# Editing a minibinder against a flavin-dependent monooxygenase's reductase component

The target is the reductase component of 3-hydroxy-9,10-secoandrosta-1,3,5(10)-triene-9,17-dione monooxygenase, from Actinomycetes.

Target sequence: MKESSDEAAQLDKASVDGDTFRSVLGNFASGVVLVTAMLDGEPVGLTAQSFMSLSLDPPLVMFCPAKSSKSWPKIRRAKHFAANILSEGQQHLSSQFARSGGDKFAGVSWEPGPSGAPLVEGVLAHIDCMIDAVHDGGDHDIVVGRVLHLDAETDKKPLVFFRSTFSNLAVQ

Starting minibinder: RRRRRRASSRDRRRAQRRFRSLRRRILRAYEAGNKRLLERLMEELEELIDEYYTDEMFDFYLRMQSRYGGGSKNSLFSDFDYF

Predicted starting complex, target first:
């Protein structure tokens, strides 16, 4: 009896290989966002796949930055951010904002949004937020954003991420 | 002052040839289980992408990172959280 209880406890502590984790979870296709903020006059940002809607009332979204991210602490201190949903043709911005250093905004046209966060030109949608809560998510944080303003371009198509590859929608 | 100089057509061809060579070598190192060589080649690919970006190079980089379980904290591309 207690030997099987020990085995159940051991199974509950079992880990999944990270490569397998990504390979399986990558089957959940997503858009791609640039999460941007303004900190003391410095535009900052990162690329995120783990962005989603959370609530209609209050209007909430979320994204999950790694605790090891160098940009996330700056975005957290800025207290406001924008989610820039990338459009087809903007794959290069994913790479540019994925960099751990350098000038991520080099060559990028943007305007400050209502909260001051950069709104990147040409994206499919902007979602301007304040940070409402931050929760522990293991090696990531769970960031809840309260939506202050949002807008979209109905004639643009999304940049899609699927199985660690960027794609476009096959739309007729 | 930003400095993202657009590469000449000669630079583009040279970068593409280097990419094709890296791609083959990375795939062979991966299939052979040669982790040390694979890590070194993936670092070369990071440098190539930083020097001359193409969508194809970054797509391949992300696929290999997913398979081989990279994610070194020294990676040039540590600000992209993906599955």
């Amino acid at each position: 009896m207690k030997e099987s209880s020990d085995e159940a406890a051991q199974l509950d502590k079992a880990s999944v290989d990270g490569d397998t984790f990504r390979s399986v979870l990558g089957n959940f296709a997503s858009g791609v966002v640039l999460v941007t903020a303004m900190l003391d006059g410095e535009p900052v940002g990162l690329t995120a796949q783990s962005f989603m809607s959370l609530s209609l009332d209050p209007p909430l979204v979320m994204f999950c930055p790694a605790k090891s991210s160098k940009s996330w602490p700056k975005i957290r201190r800025a207290k406001h951010f924008a989610a820039n949903i990338l459009s087809e043709g903007q794959q290069h911005l994913s790479s540019q904002f994925a960099r751990s250093g350098g000038d991520k905004f080099a060559g990028v046209s943007w305007e400050p949004g209502p909260s001051g966060a950069p709104l990147v030109e040409g994206v499919l949608a902007h979602i301007d937020c304040m940070i409402d809560a931050v929760h522990d998510g293991g090696d990531h944080d769970i960031v809840v954003g309260r939506v202050l303003h949002l807008d979209a371009e109905t004639d643009k198509k999304p940049l899609v991420f699927f199985r660690s590859t960027f794609s476009n929608l096959a739309v007729q | 002052r930003r400095r993202r100089r657009r590469a000449s057509s000669r630079d583009r061809r040279r970068a593409q040839r280097r990419f094709r060579s890296l791609r083959r070598r990375i795939l062979r190192a991966y299939e052979a289980g040669n982790k040390r060589l694979l890590e070194r080649l993936m670092e070369e690919l990071e440098e190539l992408i930083d020097e001359y970006y193409t969508d194809e190079m970054f797509d391949f980089y992300l696929r290999m990172q997913s398979r081989y379980g990279g994610g070194s904290k020294n990676s040039l591309f540590s600000d992209f959280d993906y599955f």

Every structure and binding outcome here is computed, and none is measured.

## The loops and the third helix

The first candidate is Y53N + D79S. The binder's Y53, in the loop before its third helix, rests against the target's H92 and S95. D79, in the binder's tail, forms a salt bridge with the target's K104, hydrogen bonds to S69 and S71, touches L46 and A98, and pairs its backbone with T47 and A98.

Y53N + D79S is flagged as probably far looser than the starting design, which remains the parent sequence. No reliable bound structure emerges. Losing an aromatic ring and a well-connected negative charge could each be costly, but this pair cannot separate the effects.

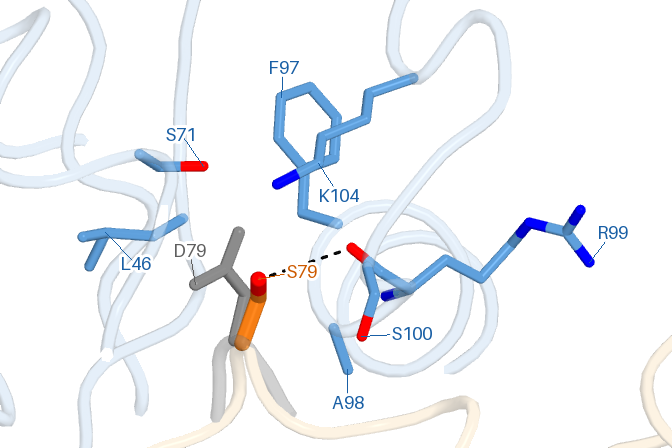
D79S among the target's L46, S71, A98 and K104, with the old side chain in gray, the new one in orange and target residues in blue. In every panel, a dashed line is a polar contact in that particular model; the text goes by what most predictions agree on, which may be fewer bonds.

Next comes D59N, in the binder's third helix, where the aspartate hydrogen bonds to the target's Q91. With D59N in place, predicted binding rises, and this candidate becomes the parent sequence.

N59 lies against the target's T165 and F166 and hydrogen bonds to the F166 backbone. In the binder's tail, F80 gains contact with the target's A48, while D81 loses its backbone pairing with T47 and Q49. Asparagine is about the size of aspartate, but it is neutral and can donate hydrogen bonds, which probably suits a spot beside an aromatic ring and exposed backbone.

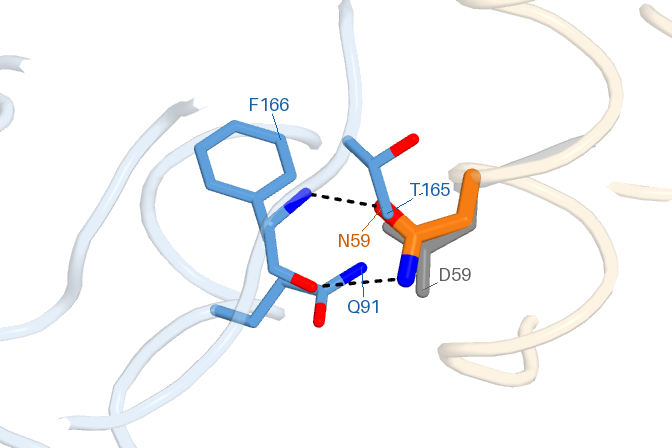
D59N beside the target's Q91, T165 and F166.

## Along the binder's helices

I49V + S66M changes a second-helix isoleucine that only grazes the target's S95 and a third-helix serine that hydrogen bonds to the target's S164. Predicted affinity holds at the level of the parent sequence, so neither edit is kept.

V49 is just as marginal a contact. M66 leans on the target's R22 and S164 without the hydrogen bond, and the binder's G69 loses its backbone bond to the target's D19. The added packing may offset the lost polar contacts, or those contacts may matter little.

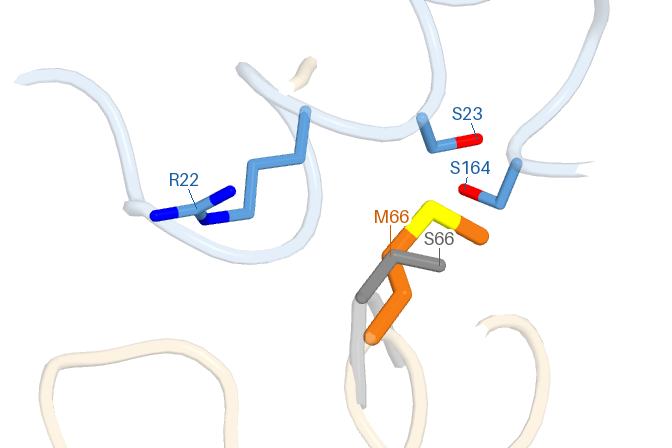
S66M near the target's R22, S23 and S164.

D50E lengthens an acidic residue in the binder's second helix that forms a salt bridge with the target's R99. This one is flagged as probably indistinguishable from the parent sequence and is set aside. E50 keeps the bridge and also lies against R99. A long, flexible arginine can presumably meet either acid.

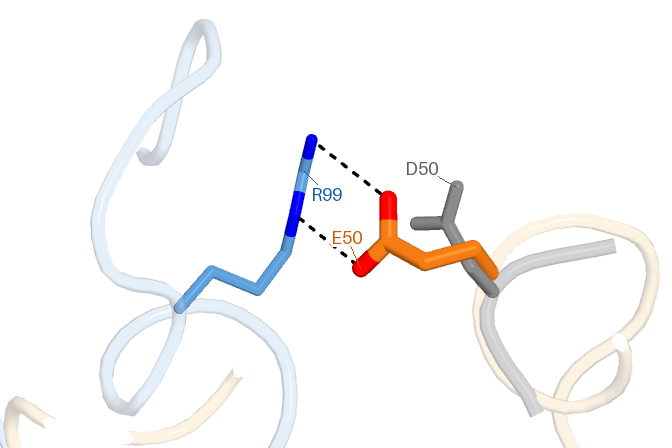
D50E with the target's R99.

D55L sits at the start of the binder's third helix, where the aspartate touches the target's Q91 and hydrogen bonds to it through the backbone. With D55L in place, predicted binding falls steeply, and the edit is dropped.

The candidate has no dependable placement on the target, so there are no new contacts to read. Aspartate often stabilizes the beginning of a helix. Leucine cannot play that polar role, and it may also fit poorly against the target's glutamine.

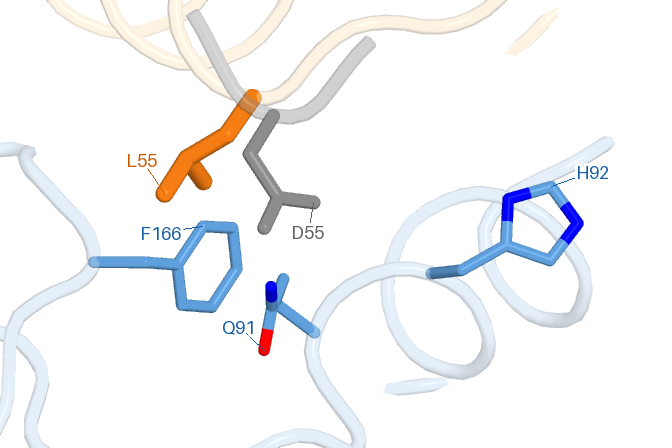
D55L near the target's Q91, H92 and F166.

G69H adds a side chain in the loop just beyond the third helix, where the binder's glycine makes a backbone hydrogen bond to the target's D19. Computed affinity is retained, and the parent sequence stays as it is.

H69 keeps that bond and settles against the target's G18 and D19. The binder's D81 gains a salt bridge to the target's R22, while its L62 loses contact with the target's F161. There seems to be room for a ring here, but no net reward for it.

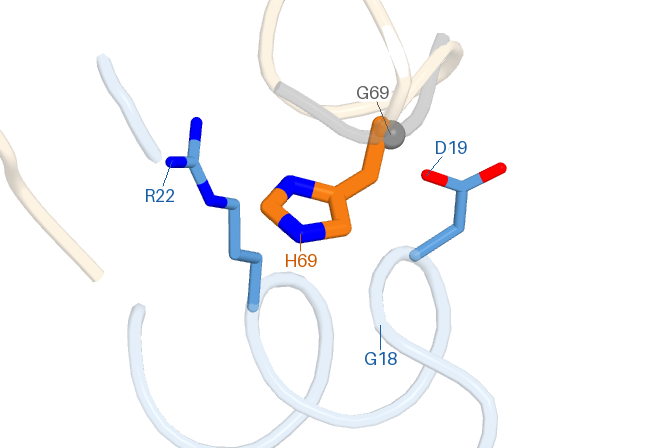
G69H beside the target's G18, D19 and R22.

## The face of the third helix

F58W + S66T changes two residues on the binder's third helix. F58 sits against the target's S95 and F166, and S66 hydrogen bonds to the target's S164. The pair is flagged as probably far tighter than the parent sequence, and both edits carry forward.

W58 spreads across the target's Q91, S94, S95, A98 and F166 and hydrogen bonds to S94. T66 keeps the S164 bond and adds contact with R22. Elsewhere, the binder's N59 bonds to the target's Q91, the backbone of its Q65 bonds to R22, and its F80 reaches V32. The binder's Y53 gives up a bond to Q91, and L62 loses contact with F161.

Tryptophan offers a broader ring than phenylalanine plus an NH donor, a plausible match for a patch that mixes nonpolar surface with serines. Still, this candidate alone cannot assign the gain to either edit.

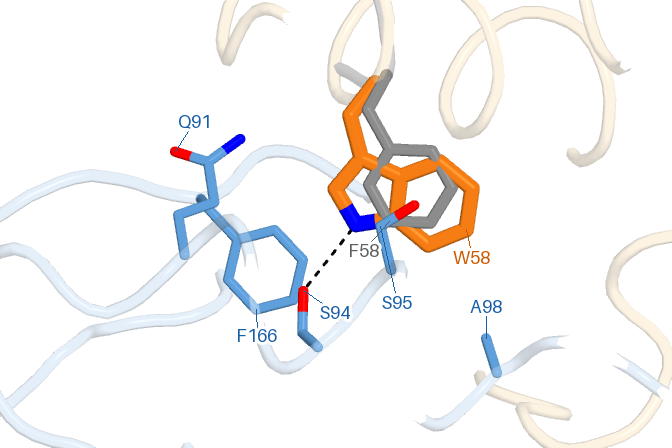
F58W among the target's Q91, S94, S95, A98 and F166.

R67K swaps one positive residue for another in the same helix, where the arginine only brushes the target's D19. With R67K in place, predicted binding stays level, and the edit is not kept.

K67 is equally peripheral. In the binder's tail, D81 gains contact with the target's A66 and Y82 gains a backbone bond to R22, with no apparent benefit. A conservative swap at the rim probably has little to disturb.

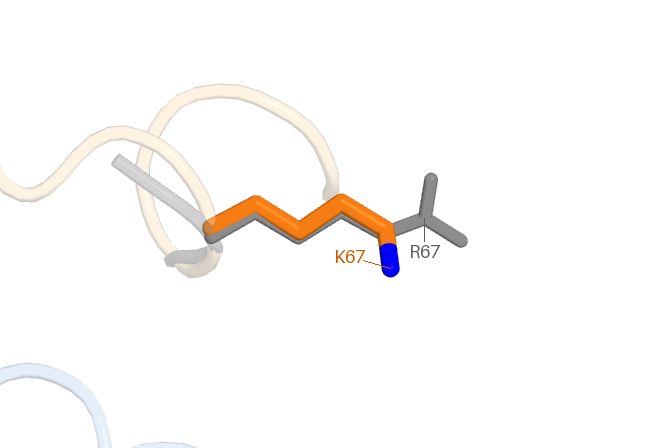
R67K, with no target residue close enough to be drawn.

## The edges of the interface

R63N + Y82S shortens two binder side chains. R63, in the third helix, lies against the target's S164, and Y82, in the tail, lies against the target's F161. Predicted affinity is diminished relative to the parent sequence, and both edits are discarded.

N63 only skims the target's R163, S164 and T165, though S82 still touches F161. The binder's D81 trades its hydrogen bond to the target's H140 for contacts with A48, Q49 and S50, and its Q65 loses the backbone bond to R22. The smaller side chains probably cover this region less well, but either edit could be responsible.

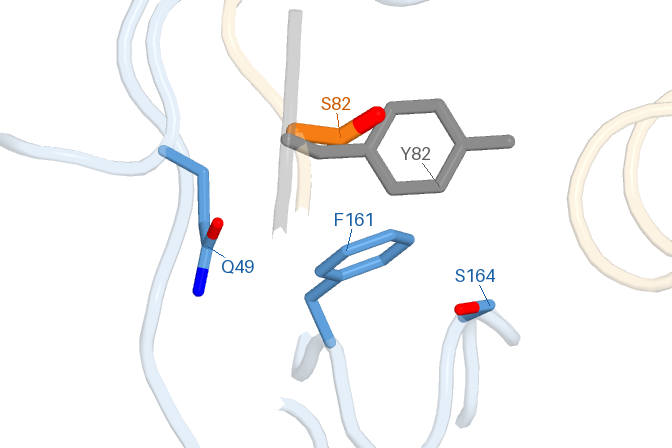
Y82S near the target's Q49, F161 and S164.

Y53Q returns to the loop before the binder's third helix. In the parent sequence, this tyrosine rests on the target's H92 and S95 and hydrogen bonds to the H92 backbone. Y53Q is flagged as probably looser and is not adopted.

Q53 touches the same residues but lacks the hydrogen bond. A rigid ring tipped with a hydroxyl likely fits here better than a flexible amide. That suggests Y53N contributed to the first candidate's predicted drop, although it says nothing about the share due to D79S.

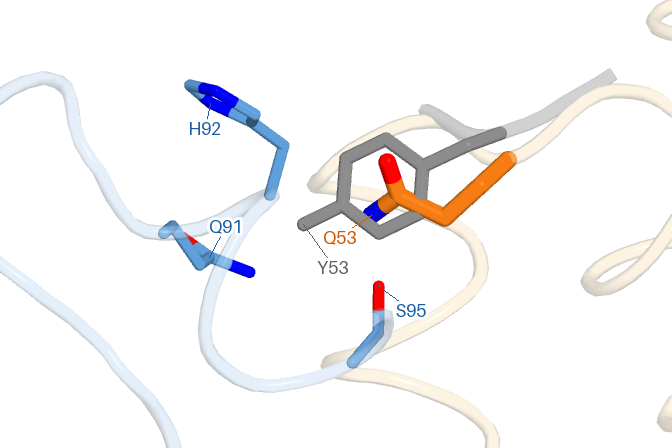
Y53Q beside the target's Q91, H92 and S95.

## The tail and the end of the third helix

R67K + S78P combines the swap at the arginine that brushes the target's D19 with a tail edit, at a serine whose backbone pairs with the target's A98. With both in place, computed binding stays level, so the parent sequence is unchanged.

K67 remains on the fringe. P78 touches the target's S100, but the A98 pairing disappears, consistent with proline having no backbone NH. The binder's S75 and L76 each lose a backbone bond to S100, and its Q65 loses the bond to R22. The contacts do not explain why these losses cost so little.

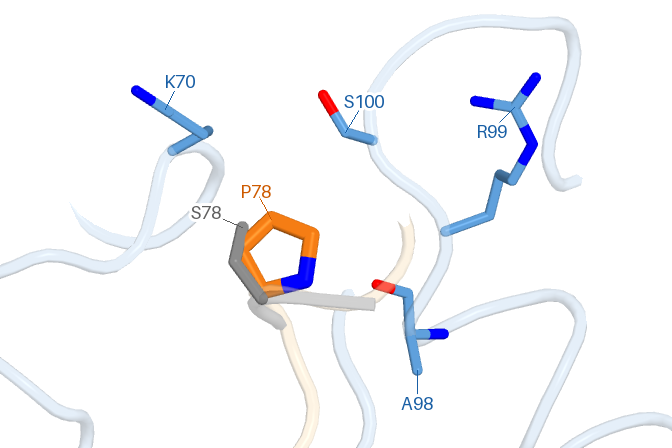
S78P near the target's K70, A98, R99 and S100.

In T66A + G70P, the binder's threonine touches the target's R22 and hydrogen bonds to S164, while the loop glycine has no consistent partner on the target. Predicted affinity is retained, and neither edit carries forward.

A66 loses the S164 bond but still touches R22 and bonds to it through the backbone, as the binder's Q65 stops doing so. P70 has no lasting target contact either. The loop appears to tolerate stiffening, and the hydroxyl at position 66 looks dispensable.

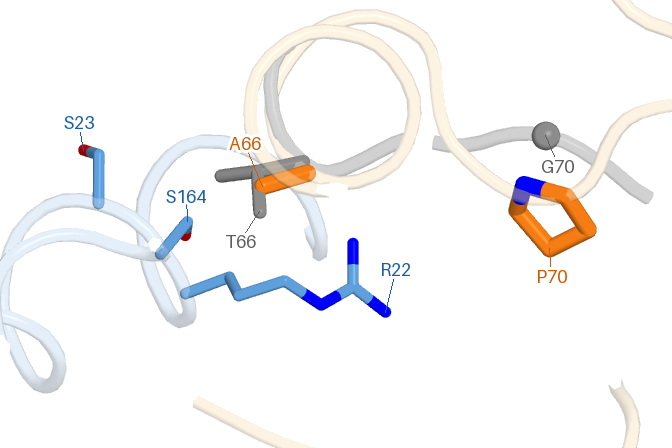
T66A + G70P, with the target's R22, S23 and S164 drawn.

D50E + T66A changes the binder aspartate that touches and forms a salt bridge with the target's R99, along with the threonine that meets the target's R22 and S164. The pair is flagged as probably indistinguishable from the parent sequence and is left behind.

E50 preserves the R99 interactions, and A66 keeps only the R22 contact. The binder's Y82 gains a backbone bond to R22 while Q65 loses its own. As before, either acid seems to serve at position 50.

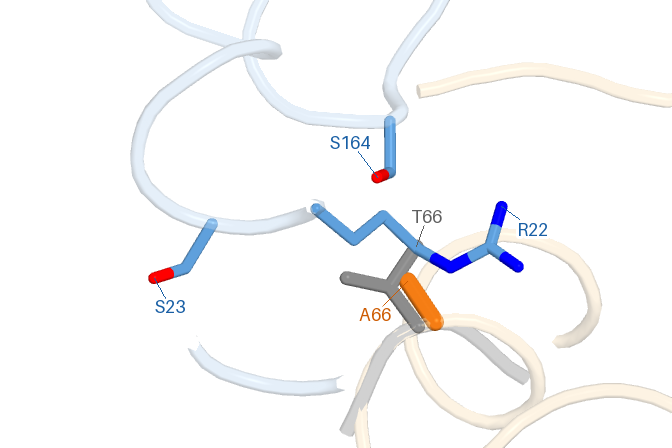
T66A near the target's R22, S23 and S164.

## Both ends of the third helix

D55G removes the side chain from the binder aspartate that touches the target's Q91 and bonds to it through the backbone. With D55G in place, predicted binding falls, and the aspartate stays.

G55 keeps the backbone bond but loses the packing. The binder's Y53 gains a hydrogen bond to Q91 while N59 loses its own, and S75 loses a backbone bond to the target's S100. Since both leucine and glycine fare worse, a short polar side chain probably helps, perhaps by steadying the helix start against Q91.

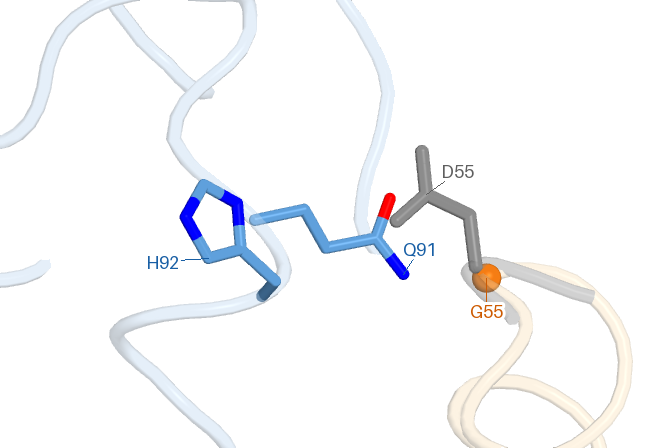
D55G beside the target's Q91 and H92.

T66A on its own trims the binder threonine that touches the target's R22 and hydrogen bonds to S164. Predicted affinity matches that of the parent sequence, and the edit is not kept.

A66 still touches R22, but the S164 bond is gone, as is the backbone bond from the binder's Q65 to R22. Because the large predicted gain from F58W + S66T survives without threonine, W58 is its likelier source, though F58W is never tried with the original serine.

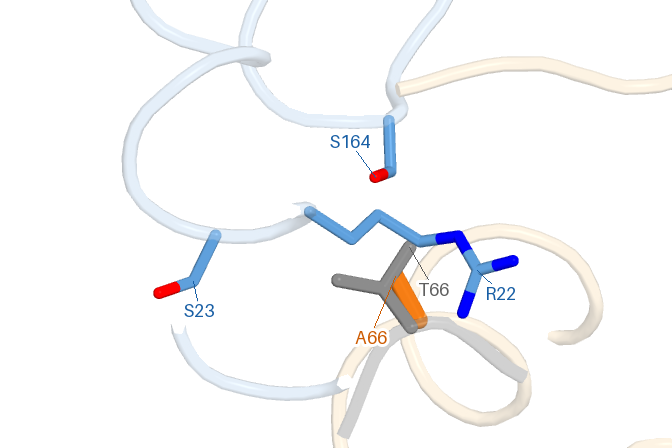
T66A with the target's R22, S23 and S164.

## The whole interface

The best design carries F58W + D59N + S66T. It is predicted to bind far better than the starting minibinder, with a confidently modelled interface.

Best sequence: RRRRRRASSRDRRRAQRRFRSLRRRILRAYEAGNKRLLERLMEELEELIDEYYTDEMWNFYLRMQTRYGGGSKNSLFSDFDYF

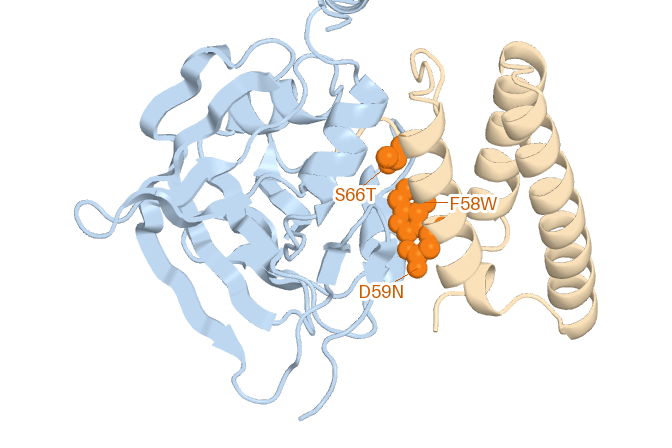
The whole complex, with the target in pale blue, the binder in pale orange and the side chains that differ from the start as orange spheres.

The predictions favor a binder that covers the target's Q91–A98 helix and the neighboring F166. That means a broad aromatic with a hydrogen bond donor at binder position 58, a neutral amide at 59, tyrosine at 53 and aspartate at 55. Either acid at 50 can meet the target's R99.

In the modelled tail, D79 pairs with the target's K104, and F80, Y82 and F83 supply aromatic contacts, with the target's F161, F166 and F21 among their partners. None of these is edited alone, so their individual importance is uncertain. Binder positions 49, 66, 67, 69, 70 and 78 tolerate the substitutions tried.

The predictions argue against leucine or glycine at 55, against glutamine at 53, and against the pairs Y53N + D79S and R63N + Y82S. They also show that contacts can come and go at the rim with little change in expected binding.